# Engineering a nanobody against a YkgJ family protein

The target is a YkgJ family cysteine cluster protein from the Asgard group.

Target sequence: MKSVSLGGVCADFTCAICCKDTKMMLSLDDIEKIEKLEYKKNDFCFLDEDGYFKLCNINGNCFFLVDNKCQIYADRPQGCKFYPIIFDLDLNKASLDNDCPLIHTISEKTLQSFTKDLKKFVRSLLREKAND

Starting nanobody, numbered sequentially along the chain: DVQLVESGGGLVQAGGSLGLSCAASGTDISKGKVGWYRQAPGKQREMVATSPNEDTIKYADSAKGRFTISRDNAKNTVYLQMNSLKPEDTAVYYCNYRLYLSPVIVYQYWGQGTQVTVSS

Computed backbone of the complex, before any changes:
């Protein structure tokens, strides 16, 4: 899956916001890939009240953010690779997060190229929602 | 359903002030991020001020020191006080509400906008 971030520099100010008190959802595929890196599921993610798996935080920072550096950068969850492309559930549309200063570097062609993958990711999260 | 309705726009001379308000219905703005954006003719919509929660506020450089965003969660209303207005502040001002389920999955709502015109 291609990364939307320019050179993957989610360590800049906007990506640091995503890594502080993160609410990043994980697909089952994301969890499986992280477990292959020898992390324990219960250490890095939890099941929220609505049945979605989300990254854990330690002292207000994403579990994987150590010294302003993502420990699993090359293997980041899919959601971390899409930002600043966001998906509006009511409109069923992808768009750019206007709060990100990097959106001026992202063309309409680039946005369109990730839209199908983002929709697929969102559908997998909704399908994988725990009912238990 | 969710609606955002802006009011308070109008014509004002340079150096003057305007207060904008945005009444929300169908949602609880205390649960999400509110903001004011503007769009001048021929330009892209740009952030003016955002409030991700009651304790945090961010301003565009062009707005710092002149504009103040606030919210009244009990009235479900967002405000933008604009002082020391300049002709370059002329734009349609939009209220925005975002409810983030995750950093990349949102419910997002916009008002219809209110025109602000600053004469020299």
């Amino acid at each position: 899956m291609k990364s939307v971030s320019l050179g993957g520099v989610c360590a800049d100010f906007t990506c640091a916001i995503c890594c502080k008190d993160t609410k990043m959802m994980l697909s089952l595929d994301d969890i499986e890939k992280i477990e292959k890196l020898e992390y324990k599921k219960n250490d890095f993610c939890f099941l929220d009240e609505d049945g979605y798996f989300k990254l854990c935080n330690i002292n207000g920072n994403c579990f994987f953010l150590v010294d302003n550096k993502c420990q699993i950068y090359a293997d980041r969850p899919q959601g971390c690779k899409f930002y600043p492309i966001i998906f509006d559930l009511d409109l069923n549309k992808a768009s750019l997060d206007n709060d990100c200063p990097l959106i001026h570097t992202i063309s309409e062609k680039t946005l369109q190229s990730f839209t199908k993958d983002l929709k697929k990711f969102v559908r997998s999260l909704l399908r994988e929602k725990a009912n238990d | 359903d969710v609606q955002l309705v802006e009011s308070g726009g109008g014509l004002v001379q340079a150096g003057g002030s305007l207060g904008l308000s945005c009444a929300a219905s169908g949602t609880d703005i205390s649960k999400g991020k509110v903001g004011w954006y503007r769009q001048a003719p021929g330009k892209q919509r740009e952030m003016v001020a955002t409030s991700p929660n009651e304790d945090t506020i961010k301003y565009a450089d062009s707005a710092k020191g002149r504009f103040t965003i606030s919210r009244d969660n009990a009235k479900n209303t967002v405000y933008l006080q604009m002082n020391s207005l300049k002709p370059e502040d002329t734009a349609v001002y939009y209220c925005n509400y975002r409810l983030y389920l995750s950093p990349v999955i949102v419910y997002q709502y916009w008002g219809q906008g209110t025109q602000v015109t600053v004469s020299s």

All structures here are computer models, and effects on binding are predicted from them rather than measured.

## Variant 1: V104D and Y107A

In the binder's CDR3 loop, Val104 rests against target Gly79 and Tyr83 and forms a backbone hydrogen bond with Phe87, while binder Tyr107 touches target Leu89 and Asp90. The variant ranks worse than its parent, the starting design. It yields no reliable bound structure, but burying a carboxylate in place of valine is a plausible cost.

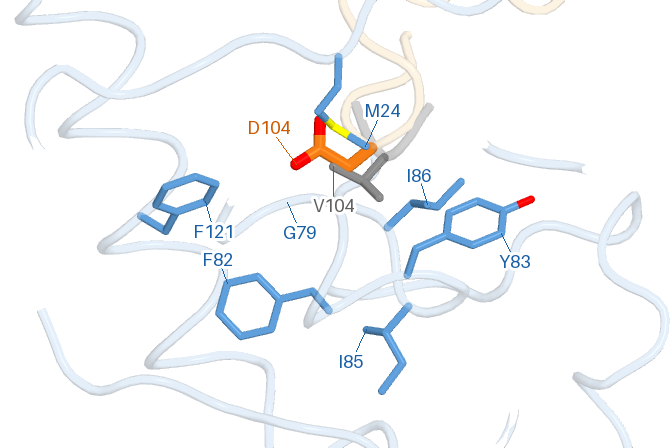
V104D, with the old side chain in gray, the new one in orange, and target residues including Gly79, Phe82 and Tyr83 in blue. Throughout, dashed lines are the polar contacts of just the one model drawn; only those that persist from model to model count as bonds in the text.

## Variant 2: R98N and V106Y

Binder Arg98, in CDR3, forms salt bridges with target Asp97 and Asp99. Binder Val106 touches target Ile86 and Asp88, and its backbone hydrogen bonds with those of Phe87 and Leu89. Predicted affinity decreases sharply, and the binding mode becomes uncertain. Removing a positive charge beside an acidic loop may contribute, although the two changes cannot be separated.

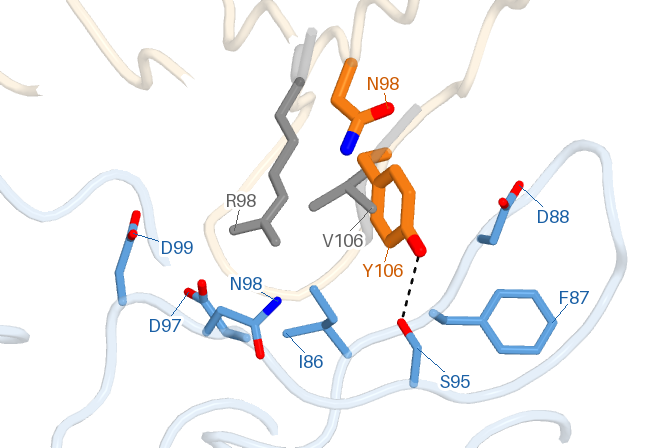
V106Y and R98N near target Ile86, Asp88, Asp97 and Asp99.

## Variant 3: P103F and Y107F

Pro103 of the binder's CDR3 lies against target Lys23 and Met24, and binder Tyr107 against target Leu89 and Asp90. This variant is a much poorer predicted binder, with no dependable model of its contacts. Position 107 loses only a hydroxyl, so suspicion falls on replacing the proline, which may shape the loop.

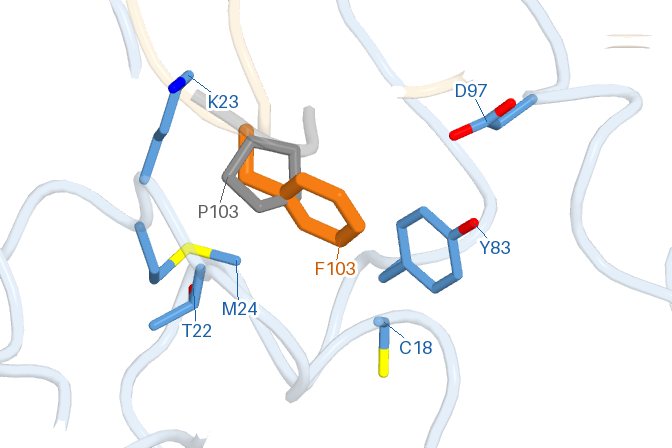
P103F beside target Thr22, Lys23 and Met24.

## Variant 4: K58I and P103Y

Binder Lys58, in CDR2, has no consistent target partner, whereas Pro103 touches target Lys23 and Met24. The pair is predicted to be strongly deleterious, and the nanobody cannot be placed with confidence. An aromatic ring may be too bulky for the proline's site.

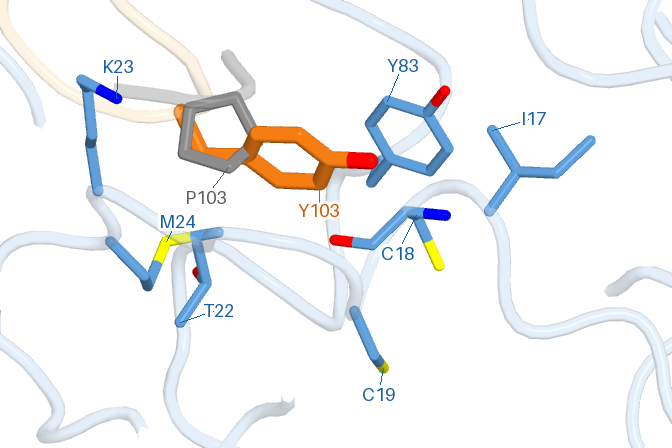
P103Y with target Cys18, Lys23, Met24 and Tyr83.

## Variant 5: P103F and Y109P

Binder Pro103, beside target Lys23 and Met24, now changes along with CDR3 Tyr109, which hydrogen bonds to target Asp90. The variant ranks far worse, so the starting design remains the parent. No trustworthy complex emerges. Removing one proline and introducing another could distort CDR3, and proline cannot reproduce the tyrosine's side-chain hydrogen bond.

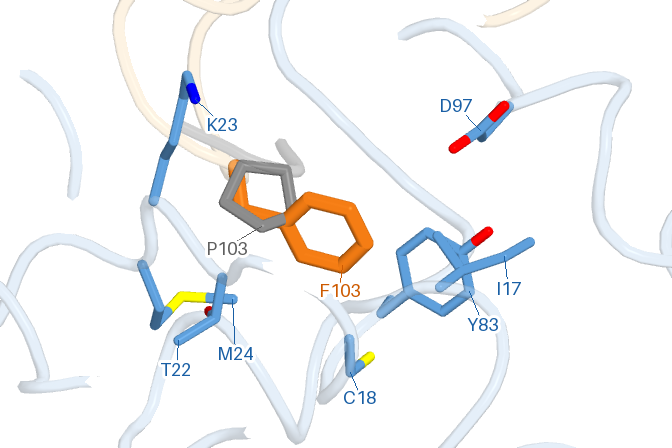
P103F amid target Thr22, Met24, Tyr83 and Asp97.

## Variant 6: S102D and V106F

In the binder's CDR3, Ser102 touches target Met25, and Val106 lies along the target strand at Ile86 and Asp88. Predicted affinity increases, and this variant becomes the parent.

Binder Asp102 contacts target Met24 and Met25 and hydrogen bonds to the Met25 backbone. Binder Phe106 keeps the valine's contacts and backbone bonds while adding packing against target Phe87. A carboxylate is a good acceptor for a backbone amide, and a phenyl ring covers more strand than valine, so either change could account for the gain.

Elsewhere, binder Lys58 gains a hydrogen bond to the target Asn98 backbone, binder Leu101 meets target Met25, and binder Pro103 exchanges target Lys23 for Thr22. Binder Arg98 and Tyr100 lose their bonds to target Asp97.

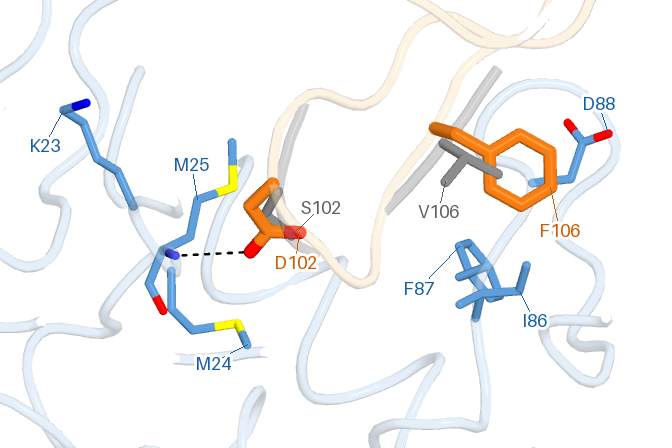
V106F and S102D with target Met24, Met25, Ile86, Phe87 and Asp88.

## Variant 7: F106Y and Y107D

The parent's Phe106 covers target Ile86, Phe87 and Asp88, and its Tyr107 touches target Leu89 and Asp90. The variant is inferior by the score. Binder Tyr106 preserves the phenylalanine's contacts, while Asp107 still touches target Leu89 but brings a negative charge close to Asp90. Repulsion is therefore the likelier explanation.

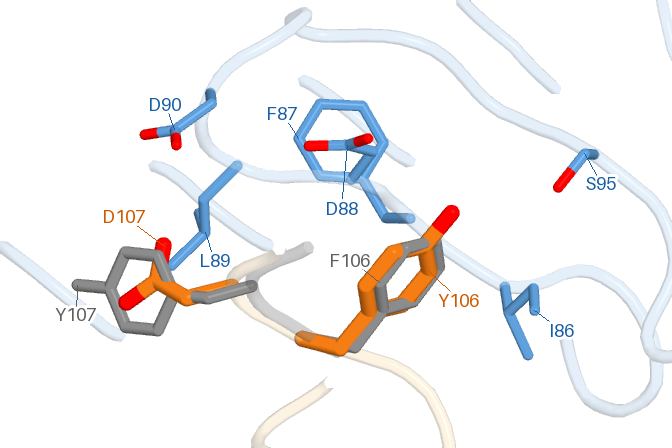
F106Y and Y107D along target Ile86 through Asp90.

## Variant 8: K33Q and Y107D

Binder Lys33, in CDR1, forms a salt bridge with target Asp99, and binder Tyr107 leans on target Leu89 and Asp90. The result is a poorer predicted binder. Gln33 finds no lasting target partner and Asp107 again sits near target Asp90, although binder Pro103 regains target Lys23. Both changes probably weaken the charge match with this acidic surface.

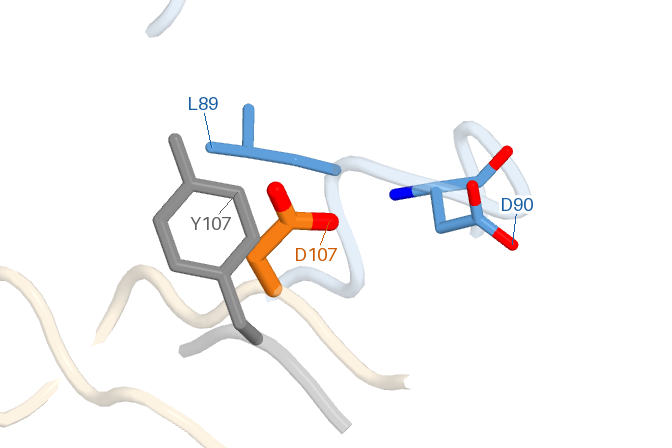
Y107D beside target Leu89 and Asp90.

## Variant 9: D102N and F106L

Binder Asp102 hydrogen bonds to the target Met25 backbone, and binder Phe106 spans target Ile86 to Asp88. Predicted affinity decreases greatly, and the modelled complex is too uncertain to interpret. Asparagine is a weaker acceptor than aspartate and leucine lacks a flat aromatic face, so both contacts may suffer.

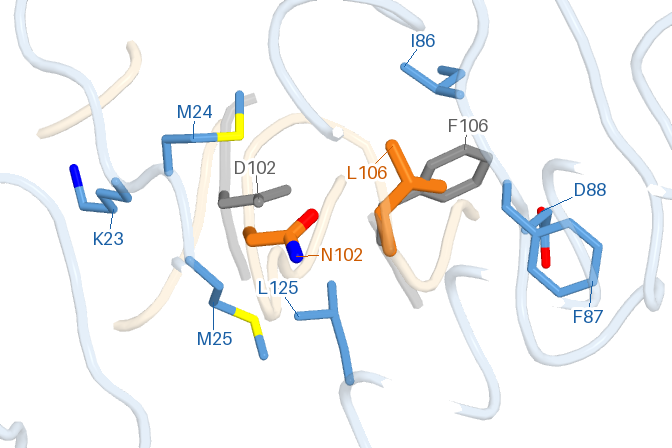
F106L and D102N near target Met24, Met25, Ile86 and Phe87.

## Variant 10: V104I and F106D

In this parent, Val104 touches target Met24, Gly79 and Tyr83, while Phe106 lies over target Ile86 to Asp88. The variant ranks far worse and has no well-defined binding mode. Aspartate at 106 would remove nonpolar packing and put a like charge near target Asp88, which could mask any effect of the isoleucine.

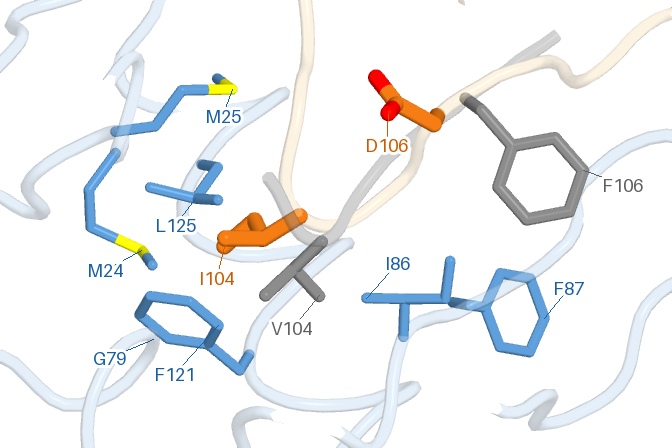
V104I and F106D with target Met24, Gly79, Ile86 and Phe87.

## Variant 11: L101I and D102S

Binder Leu101 touches target Met25 and uses its backbone to hydrogen bond with target Lys54. Its neighbor Asp102 contacts target Met24 and Met25. Together the changes are predicted to be deleterious.

Binder Ile101 retains the leucine's contacts, but Ser102 loses target Met24 and the hydrogen bond to the Met25 backbone. Among other shifts, binder Lys58 trades target Asn98 for a salt bridge with Asp99. The losses at 102 suggest that the aspartate contributes in its own right.

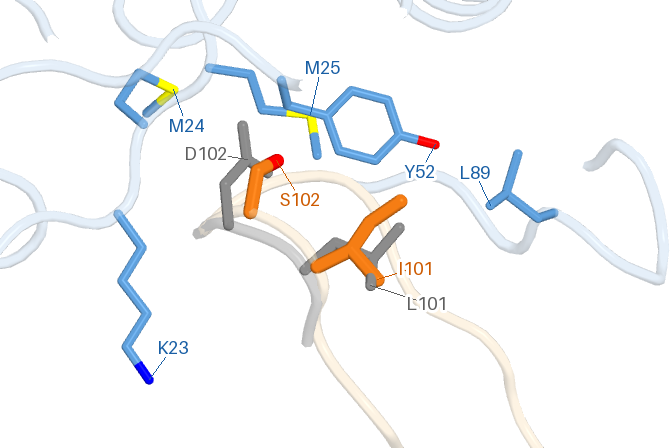
L101I and D102S around target Lys23, Met24 and Met25.

## Variant 12: P52K and Q108Y

Binder Pro52, in CDR2, touches target Asp99, and binder Gln108, in CDR3, hydrogen bonds to target Asp88. The variant is markedly inferior by the score. Binder Lys52 and Lys58 both form salt bridges with target Asp99, while binder Tyr108 only grazes target Asp88 and Asp90. The lost hydrogen bond or a loosened CDR2 may outweigh the new ion pairs, but the contacts do not readily explain so large a drop.

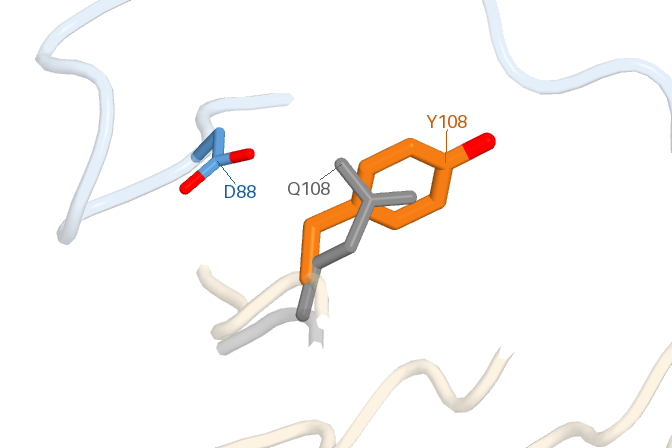
Q108Y next to target Asp88.

## Variant 13: I105K and F106S

Binder Ile105 nestles against target Leu89 and the helix residue Val122, and binder Phe106 covers target Ile86 to Asp88. This is a far poorer predicted binder, without a reliable bound structure. A charged residue and a small polar one probably strip away much of the loop's hydrophobic packing.

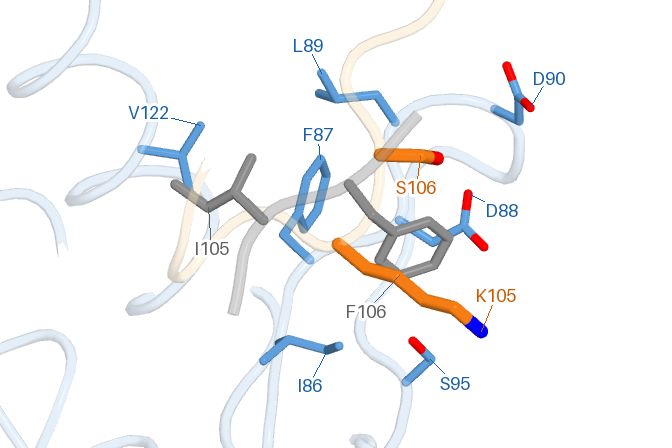
I105K and F106S near target Ile86, Phe87, Leu89 and Val122.

## Variant 14: I105W and Y107A

Binder Ile105 and Tyr107 share target Leu89, and also touch target Val122 and Asp90, respectively. Predicted affinity decreases steeply, and new contacts cannot be assigned. Tryptophan may be too large for the isoleucine's site, while alanine would offer Leu89 little surface.

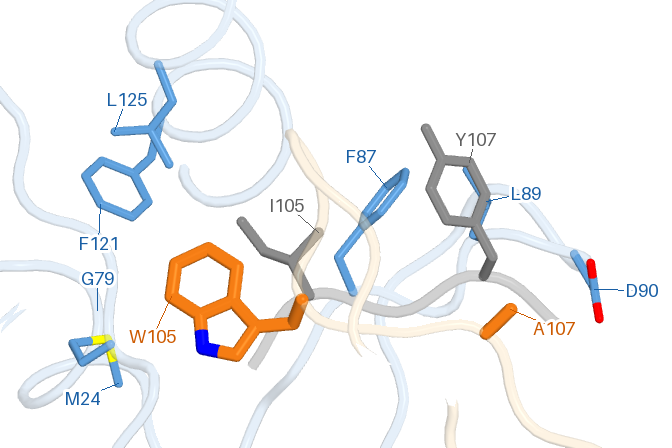
I105W and Y107A with target Phe87, Leu89, Asp90 and Leu125.

## Variant 15: V104I and Y107V

Binder Val104 sits against target Met24, Gly79 and Tyr83, and binder Tyr107 against target Leu89 and Asp90. The variant ranks better and is carried forward as the parent.

Binder Ile104 keeps target Gly79, Tyr83 and the backbone bond to Phe87, gives up Met24, and reaches Phe82 and Ile86. Binder Val107 touches only target Leu89. The extra carbon at 104 plausibly fills a hydrophobic pocket more completely, and a ring at 107 appears dispensable, but neither change is tested alone.

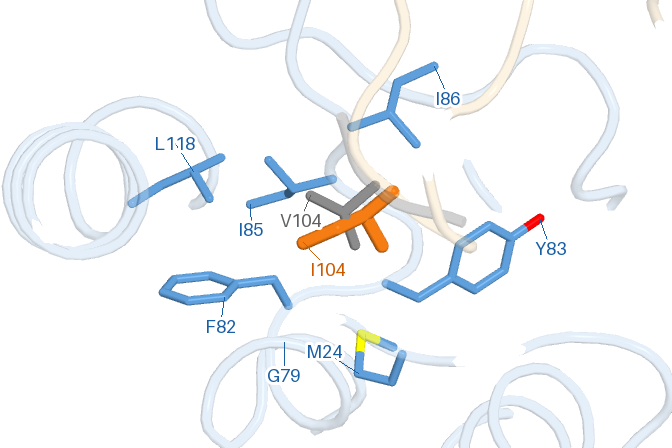
V104I among target Gly79, Phe82, Tyr83 and Ile86.

## Variant 16: L101T and I105W

The backbone of binder Leu101 hydrogen bonds to target Lys54, and binder Ile105 contacts target Leu89 and Val122. The combination is predicted to be highly deleterious, leaving the nanobody's placement unresolved. As in variant 14, tryptophan may crowd the site, although the threonine could add to the cost.

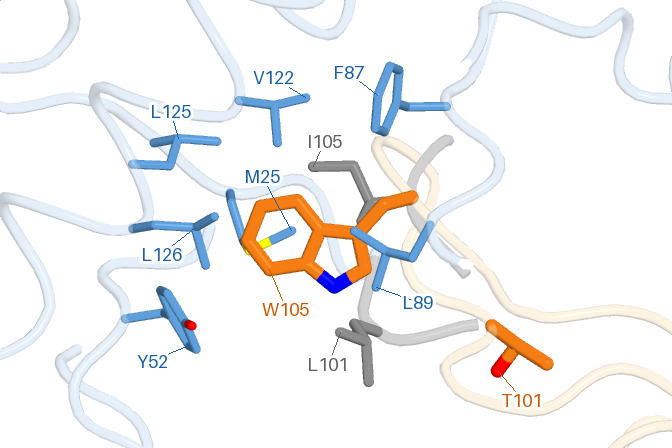
I105W and L101T near target Met25, Leu89 and Val122.

## Variant 17: K33R and P103L

Binder Lys33 pairs with target Asp99, and binder Pro103 rests on target Thr22 and Met24. The variant ranks worse. Binder Arg33 keeps the salt bridge and also packs against Asp99, while binder Leu103 leaves Thr22 and touches target Cys18, Met24, Cys80 and Tyr83. These contacts do not explain the decline, which may reflect losing proline's restraint on the loop.

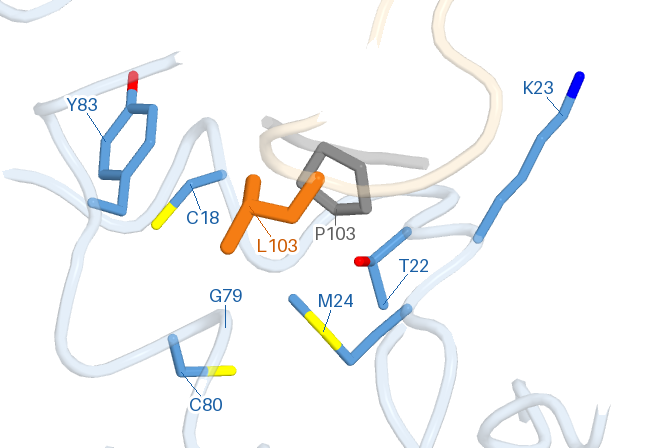
P103L beside target Cys18, Met24, Cys80 and Tyr83.

## Variant 18: I105Y and V107L

Binder Ile105 touches target Leu89 and Val122, and binder Val107 also meets Leu89. The variant is a much poorer predicted binder, so the parent is retained. Its bound geometry is uncertain, but the outcome again suggests that position 105 accommodates a large ring poorly.

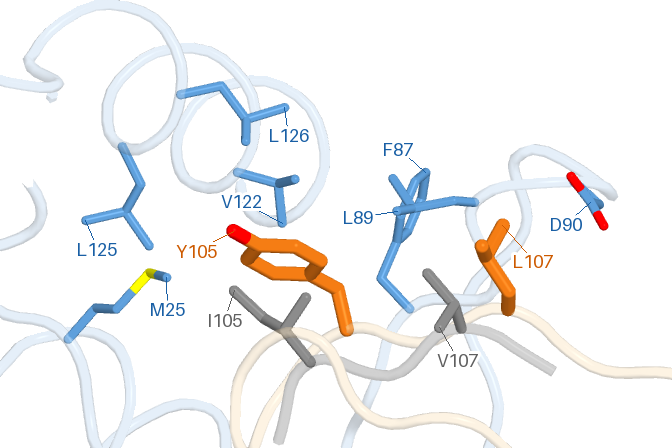
I105Y and V107L with target Leu89, Asp90 and Val122.

## The design with S102D, V104I, V106F and Y107V

Variant 15 is the best design overall. It ranks far better than the start, and its interface is predicted with moderate confidence.

Final sequence: DVQLVESGGGLVQAGGSLGLSCAASGTDISKGKVGWYRQAPGKQREMVATSPNEDTIKYADSAKGRFTISRDNAKNTVYLQMNSLKPEDTAVYYCNYRLYLDPIIFVQYWGQGTQVTVSS

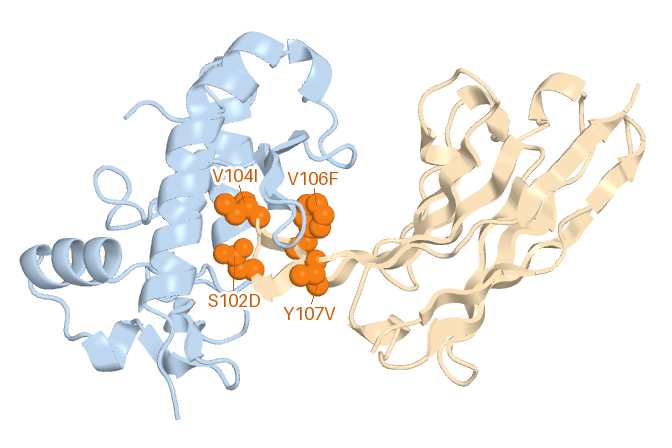
The final complex, with the target in pale blue, the binder in pale orange, and side chains that differ from the start as orange spheres.

## What the target wants from a binder

The predictions favor a CDR3 whose backbone, at positions 104 and 106, pairs with target Phe87 and Leu89, supported by hydrophobic side chains of suitable size. Binder Ile104 fits against target Gly79, Phe82, Tyr83 and Ile86; binder Ile105 against target Leu89 and Val122; and binder Phe106 over target Ile86 to Asp88. Valine suffices at 107.

Around this core, they favor binder Pro103 against target Thr22 and Met24, an acceptor such as aspartate at 102 for the target Met25 backbone, glutamine at 108 for target Asp88, and a positive charge at 33 for target Asp99. Hydrogen bonds from binder Lys58 to the target Asn98 backbone, and between the binder Leu101 backbone and target Lys54, complete the interface.

The predictions disfavor replacing binder Pro103, placing charges at 104 through 106, introducing large rings at 105, and setting an acidic residue at 107 beside target Asp90. Because every variant carries two changes, each of these single-position preferences remains an inference.